# Reshaping a nanobody against a bacterial molybdopterin-guanine dinucleotide biosynthesis protein A-like protein

The starting design was a 121-residue nanobody, modelled against a bacterial protein annotated as resembling molybdopterin-guanine dinucleotide biosynthesis protein A.

Target sequence: MLKDITSVQPLENYQLHLKFEDNQEGVVDISQLIEFTGIFAPLQDLTYFNQVKLNPEWGTIYWENGADLDPDVLYCIVTNQIISTYEKASFR

Starting nanobody: QVQLQESGGGLVQAGGSLRLSCAASGRTFSIILMGWFRQAPGTEREFVAAILAKAGTTYYADSVKGRFTISIDKAKNTVYLQMNSLKPEDTAVYYCAAGGGAGYGRLFSYWGQGTQVTVSS

A model of the two together, with the target as the first chain:
């Protein structure tokens, strides 16, 4: 059930529109997921936040300073699926 | 780098309760998701419960819903699993897991050593 992110579009505030390889899509409010500390501290600046990039090899989003987020967590939020649907992939 | 330390396992009679703790240390800003898995001998590791560290949203396996409660103390970077109405089928090694942010791996990148829970009938 692992799905790669295929598209990222910054929206207003800390929201990102995401598409996944199975054509599921939705909006995630990143400020509800992270604390703006450590490697995430620069993301509090919306100009910097909006510079998010897609890594198509890993199917992940990231920022120039090396911050990234787990696409499986983002997928669960976008699709409102229970994390248990990913437990088999975690054991591999 | 994140280190996870479980505690609270032990032997308990059926119908009893235990509370597991898992303290996280290191680069804890990278922890978006914390949770618990369990594994009995000869079985696959099974999801038990998880919580989004900031939002507080919780997830439970159907087999434990209503009996187990996951919670988090953000100030201590510690997740808890309150296990009530324990059954012999709950006997397993319980593993704390964390991840969801920065770095390699998907979903749960960091794992504890596990703590044994034994429920006698």
């Amino acid at each position: 059930m692992l799905k790669d992110i295929t598209s990222v579009q910054p929206l207003e505030n800390y929201q990102l529109h995401l598409k996944f390889e199975d054509n599921q899509e939705g909006v995630v409010d990143i400020s509800q997921l992270i604390e703006f500390t450590g490697i995430f501290a620069p993301l509090q600046d919306l100009t910097y936040f909006n510079q998010v990039k897609l890594n198509p090899e890993w199917g992940t989003i990231y920022w120039e300073n090396g911050a990234d987020l787990d696409p499986d967590v983002l997928y669960c939020i976008v699709t409102n699926q229970i994390i248990s649907t990913y437990e088999k992939a975690s054991f591999r | 780098q994140v280190q996870l330390q479980e505690s609270g396992g032990g032997l308990v009679q059926a119908g009893g309760s235990l509370r597991l703790s898992c303290a996280a240390s290191g680069r804890t800003f990278s922890i978006i998701l914390m949770g618990w898995f369990r594994q009995a001998p000869g079985t696959e590791r099974e999801f038990v419960a998880a919580i989004l560290a900031k939002a507080g949203t919780t997830y439970y396996a159907d087999s434990v819903k209503g009996r187990f409660t996951i919670s988090i103390d953000k100030a201590k970077n510690t997740v808890y699993l309150q296990m009530n109405s324990l059954k012999p089928e709950d006997t397993a090694v319980y593993y704390c897991a964390a991840g969801g942010g920065a770095g390699y791996g998907r979903l749960f990148s960091y794992w504890g050593q596990g703590t044994q829970v034994t429920v006698s009938s």

CDR3 lay along the target's Asp68 and Asp70, making backbone hydrogen bonds, while CDR2 reached the stretch from Ser31 to Glu35. CDR1 and several framework residues added packing. Numbering runs sequentially along each chain, without an antibody scheme. All structures and binding effects here were computed, and none was measured.

## Step 1: glycine 100 to valine

After glycine 100 to valine, the binder showed a predicted loss of affinity relative to the starting design. In CDR3, Gly100 had made a backbone hydrogen bond with target Asp70. The variant could not be placed reliably, perhaps because a branched side chain did not fit.

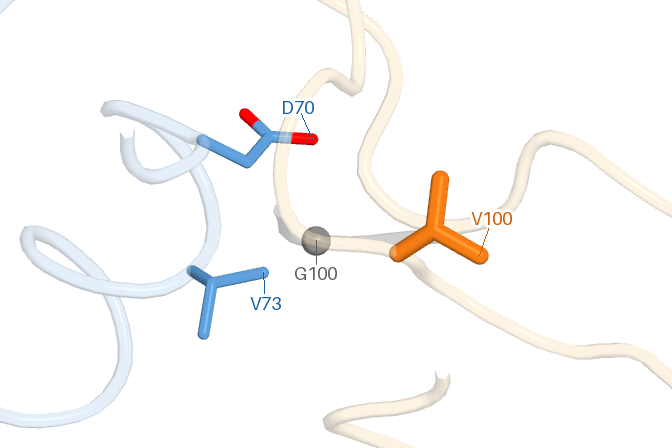
Glycine 100 to valine near target Asp70 and Val73, with the old residue gray, the new one orange and target residues blue. The close-ups each come from a single predicted structure, whose polar contacts are dashed; a bond that most other predictions lack is treated as absent in the text.

## Step 2: alanine 102 to leucine, phenylalanine 108 to aspartate

This CDR3 pair gave essentially no change in predicted affinity, and the starting design remained the current lead. Ala102 had hydrogen-bonded to target Asp68 through its backbone, and Phe108 had rested on target Ile83. The new pose was too uncertain to explain the tie.

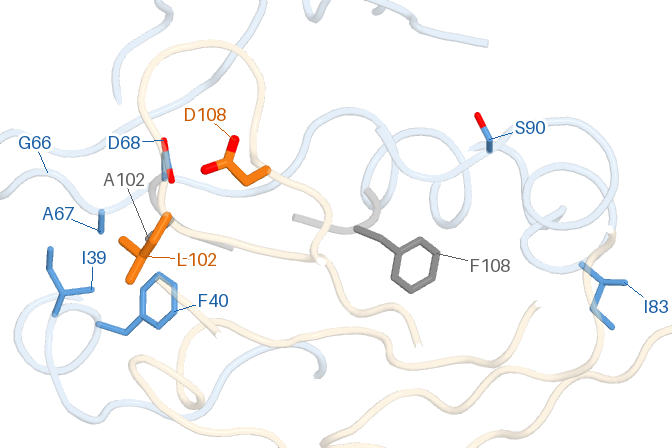
Alanine 102 to leucine and phenylalanine 108 to aspartate, with target Phe40, Asp68 and Ile83.

## Step 3: phenylalanine 29 to leucine, arginine 106 to glutamate

With these mutations, predicted binding stayed put, and neither was kept. CDR1's Phe29 had touched target Gly38, and CDR3's Arg106 target Leu2; their replacements only grazed the surface. The binder shifted, losing Gly100's hydrogen bond but gaining packing elsewhere, which may have compensated.

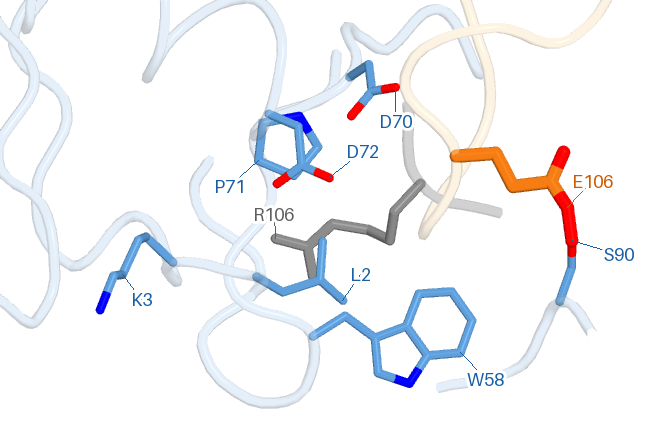
Arginine 106 to glutamate, with target Leu2, Asp70 and Asp72.

## Step 4: arginine 106 to histidine

Arginine 106 to histidine was a roughly affinity-neutral change in the model and was not retained. Histidine gave up target Leu2 and merely brushed Asp70 and Tyr86 as the pose shifted. Arginine apparently contributed little at this stage.

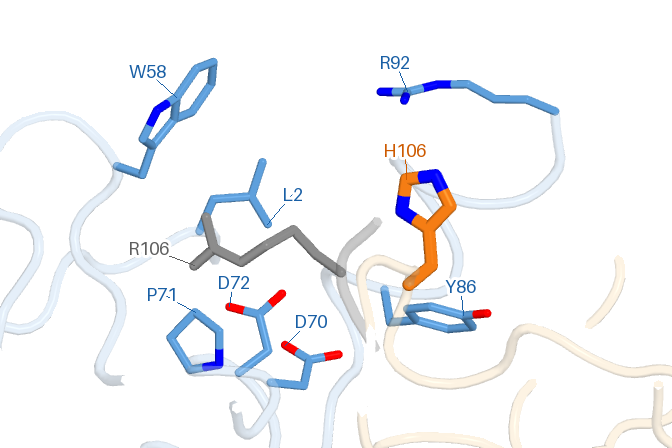
Arginine 106 to histidine, with target Leu2, Asp70 and Tyr86.

## Step 5: alanine 55 to tryptophan

This variant, set against the current lead, was a weaker predicted binder. CDR2's Ala55 had lightly touched target Gln32. No dependable pose emerged with tryptophan, whose large ring may have crowded that helix.

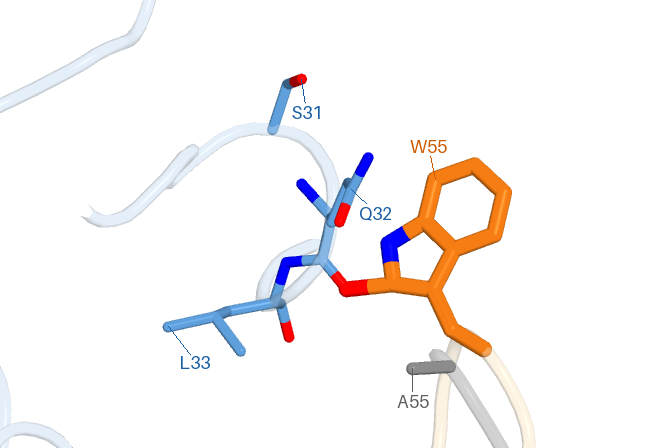
Alanine 55 to tryptophan, with target Ser31, Gln32 and Leu33.

## Step 6: leucine 52 to phenylalanine, lysine 54 to glutamine

Predicted affinity for this CDR2 pair was compromised. Leu52 had skimmed target Leu33 and Val73, while Lys54 had bonded to the backbone of target Ser31 and Ile34 and formed a salt bridge with Glu35. Losing that charge was a plausible cause, but the pose was unresolved and phenylalanine could also have contributed.

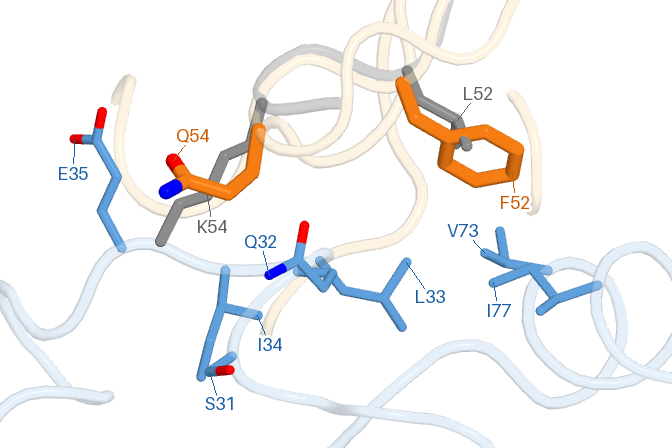
Leucine 52 to phenylalanine and lysine 54 to glutamine, with target Leu33, Glu35 and Val73.

## Step 7: glycine 100 to alanine

After glycine 100 to alanine, the binder was expected to lose affinity. As with valine, no reliable pose remained. Since even a methyl group was unfavorable, the loop beside target Asp70 probably needed glycine's small size or backbone freedom.

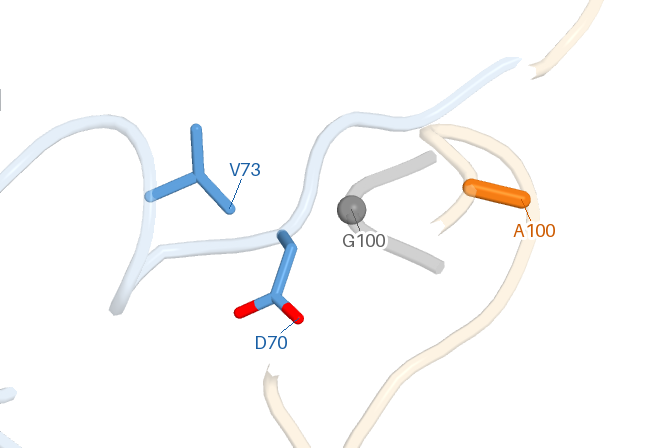
Glycine 100 to alanine, with target Asp70 and Val73.

## Step 8: leucine 52 to isoleucine, tyrosine 104 to arginine

Together these mutations brought a gain in predicted affinity and became the current lead. Ile52 settled against target Leu33 and Ile77, a hydrophobic patch leucine had hardly engaged. In CDR3, Arg104 lay on target Thr60, whereas tyrosine had lain on Trp58. The binder shifted, and the backbone bond to target Asp70 passed from Gly100 to Gly101. Neither mutation could be credited alone.

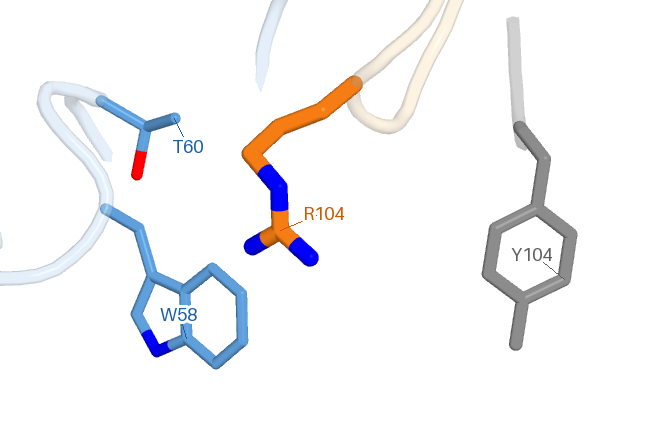
Tyrosine 104 to arginine, with the old binder laid onto the new pose beside target Trp58 and Thr60.

## Step 9: isoleucine 32 to serine, arginine 104 to tyrosine

With this pair, predicted binding went down sharply. CDR1's Ile32 had packed against target Leu33, and Arg104 against Thr60. Shedding both a hydrophobic contact and a positive charge may have been responsible, though no trustworthy pose was available.

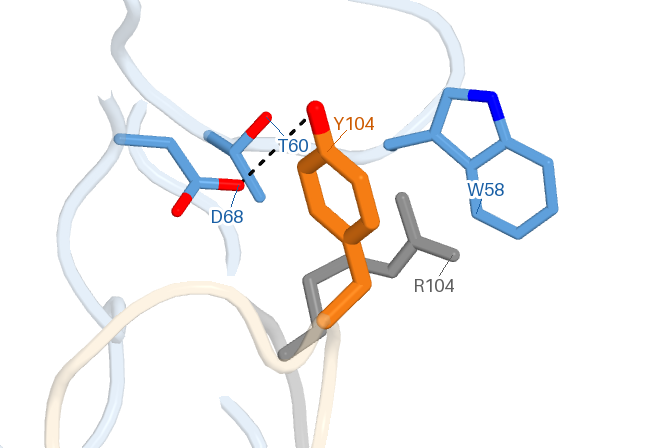
Arginine 104 to tyrosine, with target Trp58, Thr60 and Asp68.

## Step 10: arginine 104 to valine, leucine 107 to phenylalanine

This CDR3 combination was an affinity-reducing change in the model. The short Val104 lost target Thr60 and found no steady partner. Leu107 had nestled among target Asp72, Val73, Cys76 and Ile82; phenylalanine kept Asp72 and Cys76 but traded the others for Ile83 and Tyr86. The backbone bond to target Asp70 also slipped back to Gly100.

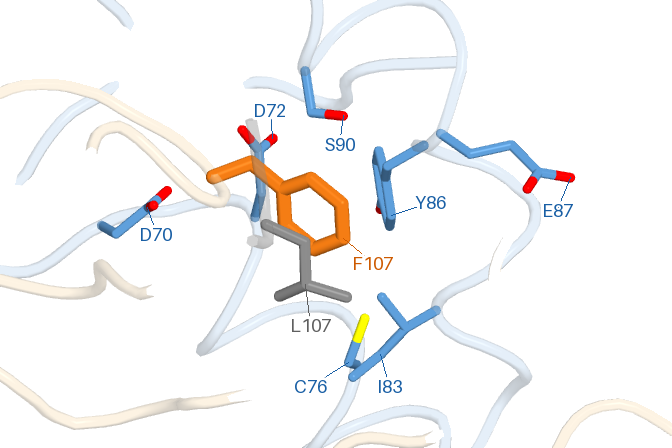
Leucine 107 to phenylalanine, with target Asp72, Cys76, Ile83 and Tyr86.

## Step 11: isoleucine 52 to leucine, alanine 102 to isoleucine

This variant was a roughly equivalent predicted binder and was not carried forward. Leu52 kept target Ile77 but lost Leu33, while Ile102 reached target Ile39 and Phe40, where alanine had only brushed Asp68. The lost and gained packing may have balanced.

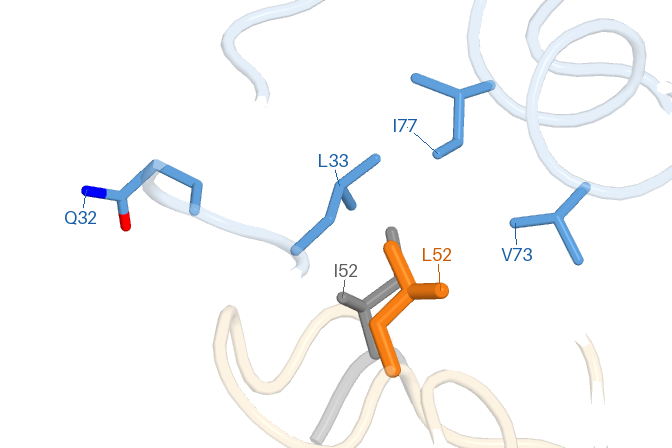
Isoleucine 52 to leucine, with target Leu33, Val73 and Ile77.

## Step 12: glycine 103 to glutamate, arginine 104 to tyrosine

Predicted affinity for this pair fell below the current lead's. Glu103 lost glycine's backbone hydrogen bond to target Asp68, and Tyr104 left target Thr60 without another lasting contact. Adding an acid and removing a base probably suited this aspartate-rich surface poorly.

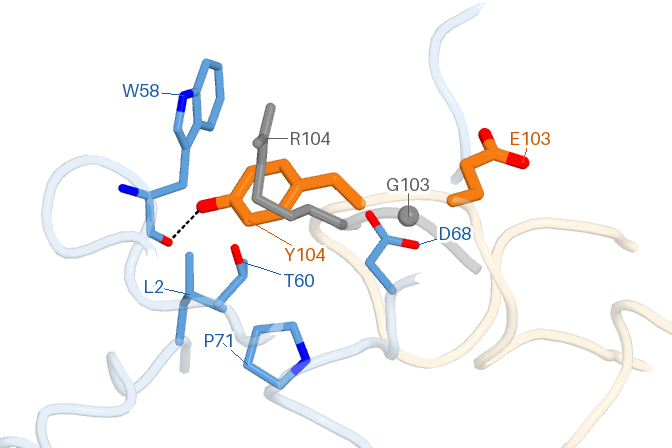
Glycine 103 to glutamate and arginine 104 to tyrosine, with target Trp58, Thr60 and Asp68.

## Step 13: isoleucine 52 to aspartate, arginine 106 to asparagine

After these mutations, the binder showed a large predicted loss of affinity. Ile52 had covered target Leu33 and Ile77, and Arg106 had by now come to rest on target Tyr86. The variant had no settled pose, but a carboxylate against that hydrophobic patch was the likelier culprit, since position 106 had earlier tolerated replacement.

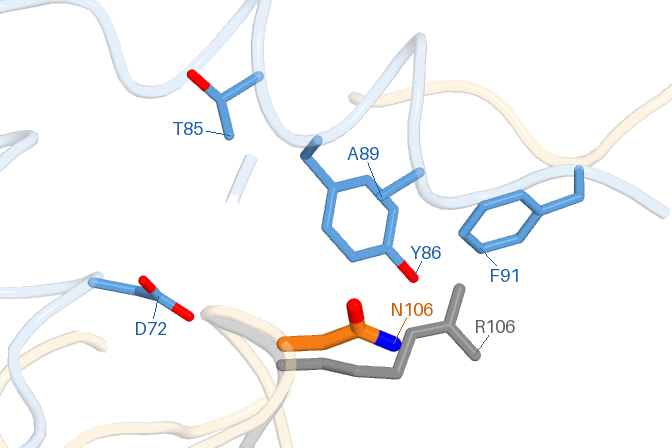
Arginine 106 to asparagine, with target Asp72 and Tyr86.

## Step 14: glycine 101 to proline

Glycine 101 to proline gave a gain in predicted affinity and became the current lead. Proline preserved the backbone bond to target Asp70 and laid its ring against Phe40, possibly also stiffening CDR3. The binder's Ile32 picked up target Val73 and Ala102 packed against Asp68, although Ile52 lost target Leu33.

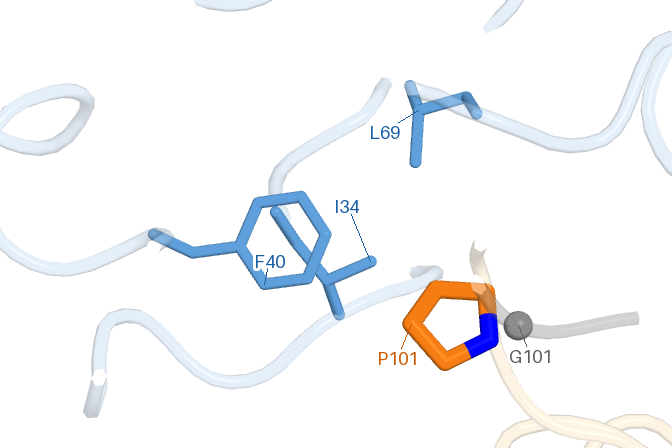
Glycine 101 to proline, with target Ile34, Phe40 and Leu69.

## Step 15: proline 101 to leucine

With leucine here, predicted binding went down. It still touched target Phe40, but the bond to Asp70 disappeared, along with the contacts Ile32 and Ala102 had just gained. Proline's advantage therefore seemed to involve backbone shape as well as hydrophobic contact.

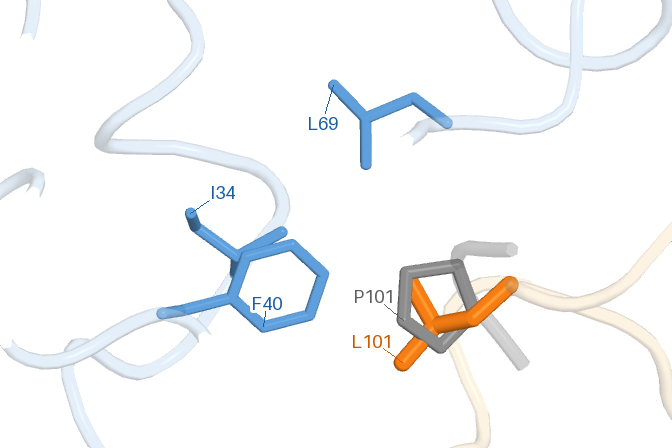
Proline 101 to leucine, with target Ile34, Phe40 and Leu69.

## Step 16: arginine 104 to tyrosine, leucine 107 to isoleucine

This pair was a strongly affinity-reducing change in the model. In the current lead, Arg104 bonded to the backbone of target Lys3 and Trp58 and formed a salt bridge with Asp4, a network tyrosine could hardly reproduce. Leu107 had packed against target Asp72, Val73, Ile83 and Tyr86, where isoleucine's different branching might also have hurt. The variant's pose was uncertain.

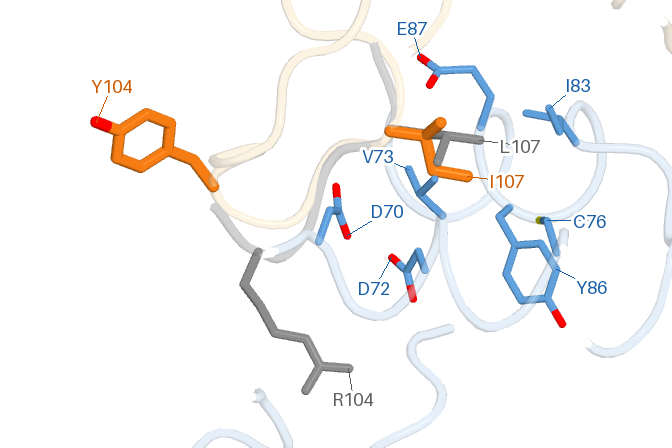
Arginine 104 to tyrosine and leucine 107 to isoleucine, with target Asp72, Val73 and Tyr86.

## Step 17: isoleucine 32 to tyrosine, lysine 54 to glycine

This variant was a far weaker predicted binder, with no convincing pose. Glycine removed the lysine side chain that had engaged target Ser31, Ile34 and Glu35. Tyrosine may also have been too bulky for Ile32's place against target Leu33 and Val73.

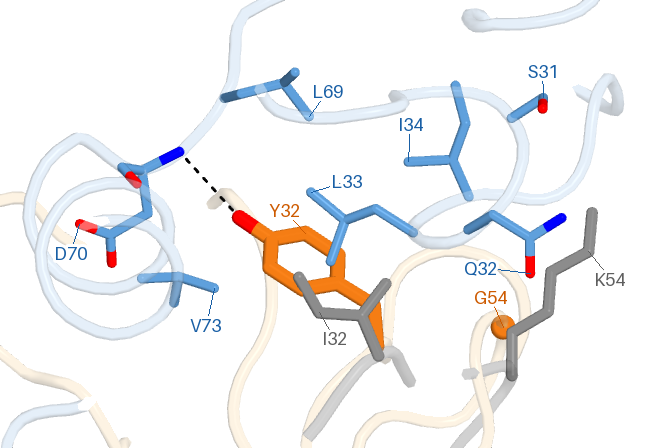
Isoleucine 32 to tyrosine and lysine 54 to glycine, with target Ser31, Leu33, Glu35 and Val73.

## Step 18: isoleucine 32 to valine, alanine 53 to arginine

Predicted affinity for this pair was improved, and both mutations were kept. Val32 held target Leu33 but released Val73. In CDR2, Ala53 had made no steady contact, whereas Arg53 joined Lys54 in pairing with target Glu35. That second salt bridge plausibly drove the gain, though it was not tested alone.

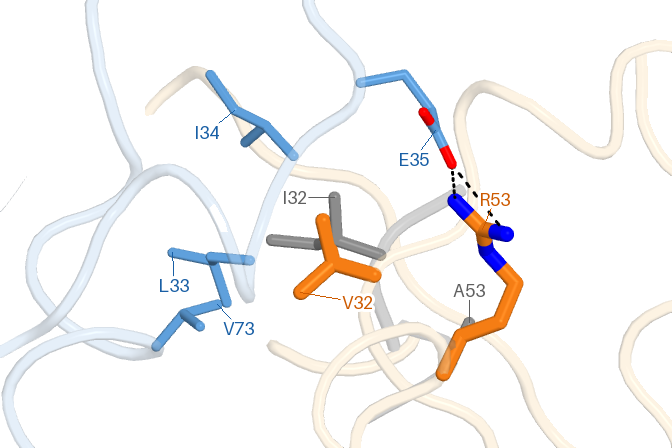
Isoleucine 32 to valine and alanine 53 to arginine, with target Leu33, Glu35 and Val73.

## The final design and the target's preferences

The best design carried Val32, Ile52, Arg53, Pro101 and Arg104. Its predicted binding was far better than the starting design's, and its interface was modelled with moderate confidence.

Final nanobody: QVQLQESGGGLVQAGGSLRLSCAASGRTFSIVLMGWFRQAPGTEREFVAAIIRKAGTTYYADSVKGRFTISIDKAKNTVYLQMNSLKPEDTAVYYCAAGGPAGRGRLFSYWGQGTQVTVSS

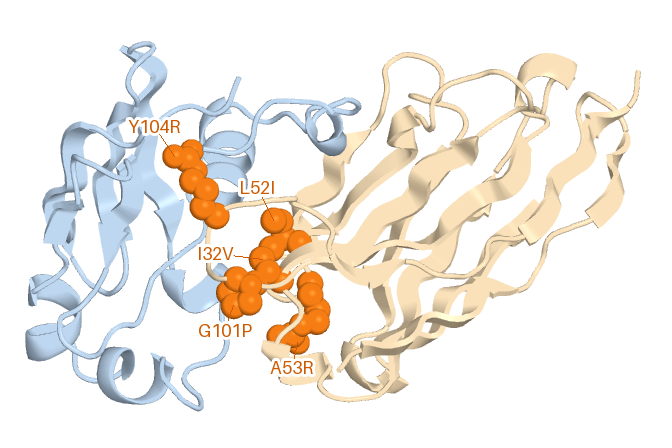
The final complex, with the target pale blue, the binder pale orange and side chains that differ from the start as orange spheres.

The predictions favored positive charge facing the target's acids: Arg53 and Lys54 at Glu35, and Arg104 at Asp4 and Asp72. Arg106 ended up paired with target Glu87, though it had been replaceable early on. Between these charges, they favored modest aliphatic side chains, with Val32 on target Leu33, Ile52 on Ile77, and Leu107 among Val73, Cys76, Ile82 and Tyr86. Framework Phe47 and CDR2's Tyr59, both untested, added packing around target Ile82.

In CDR3, the models preferred glycine at 100 and proline at 101, holding the backbone against target Asp70 and the ring against Phe40. They disfavored alanine or valine at 100, leucine at 101 and tryptophan at 55. On the less certain evidence of paired mutations, they also argued against losing Lys54 or Arg104, placing serine or tyrosine at 32, and introducing acids at 52 or 103.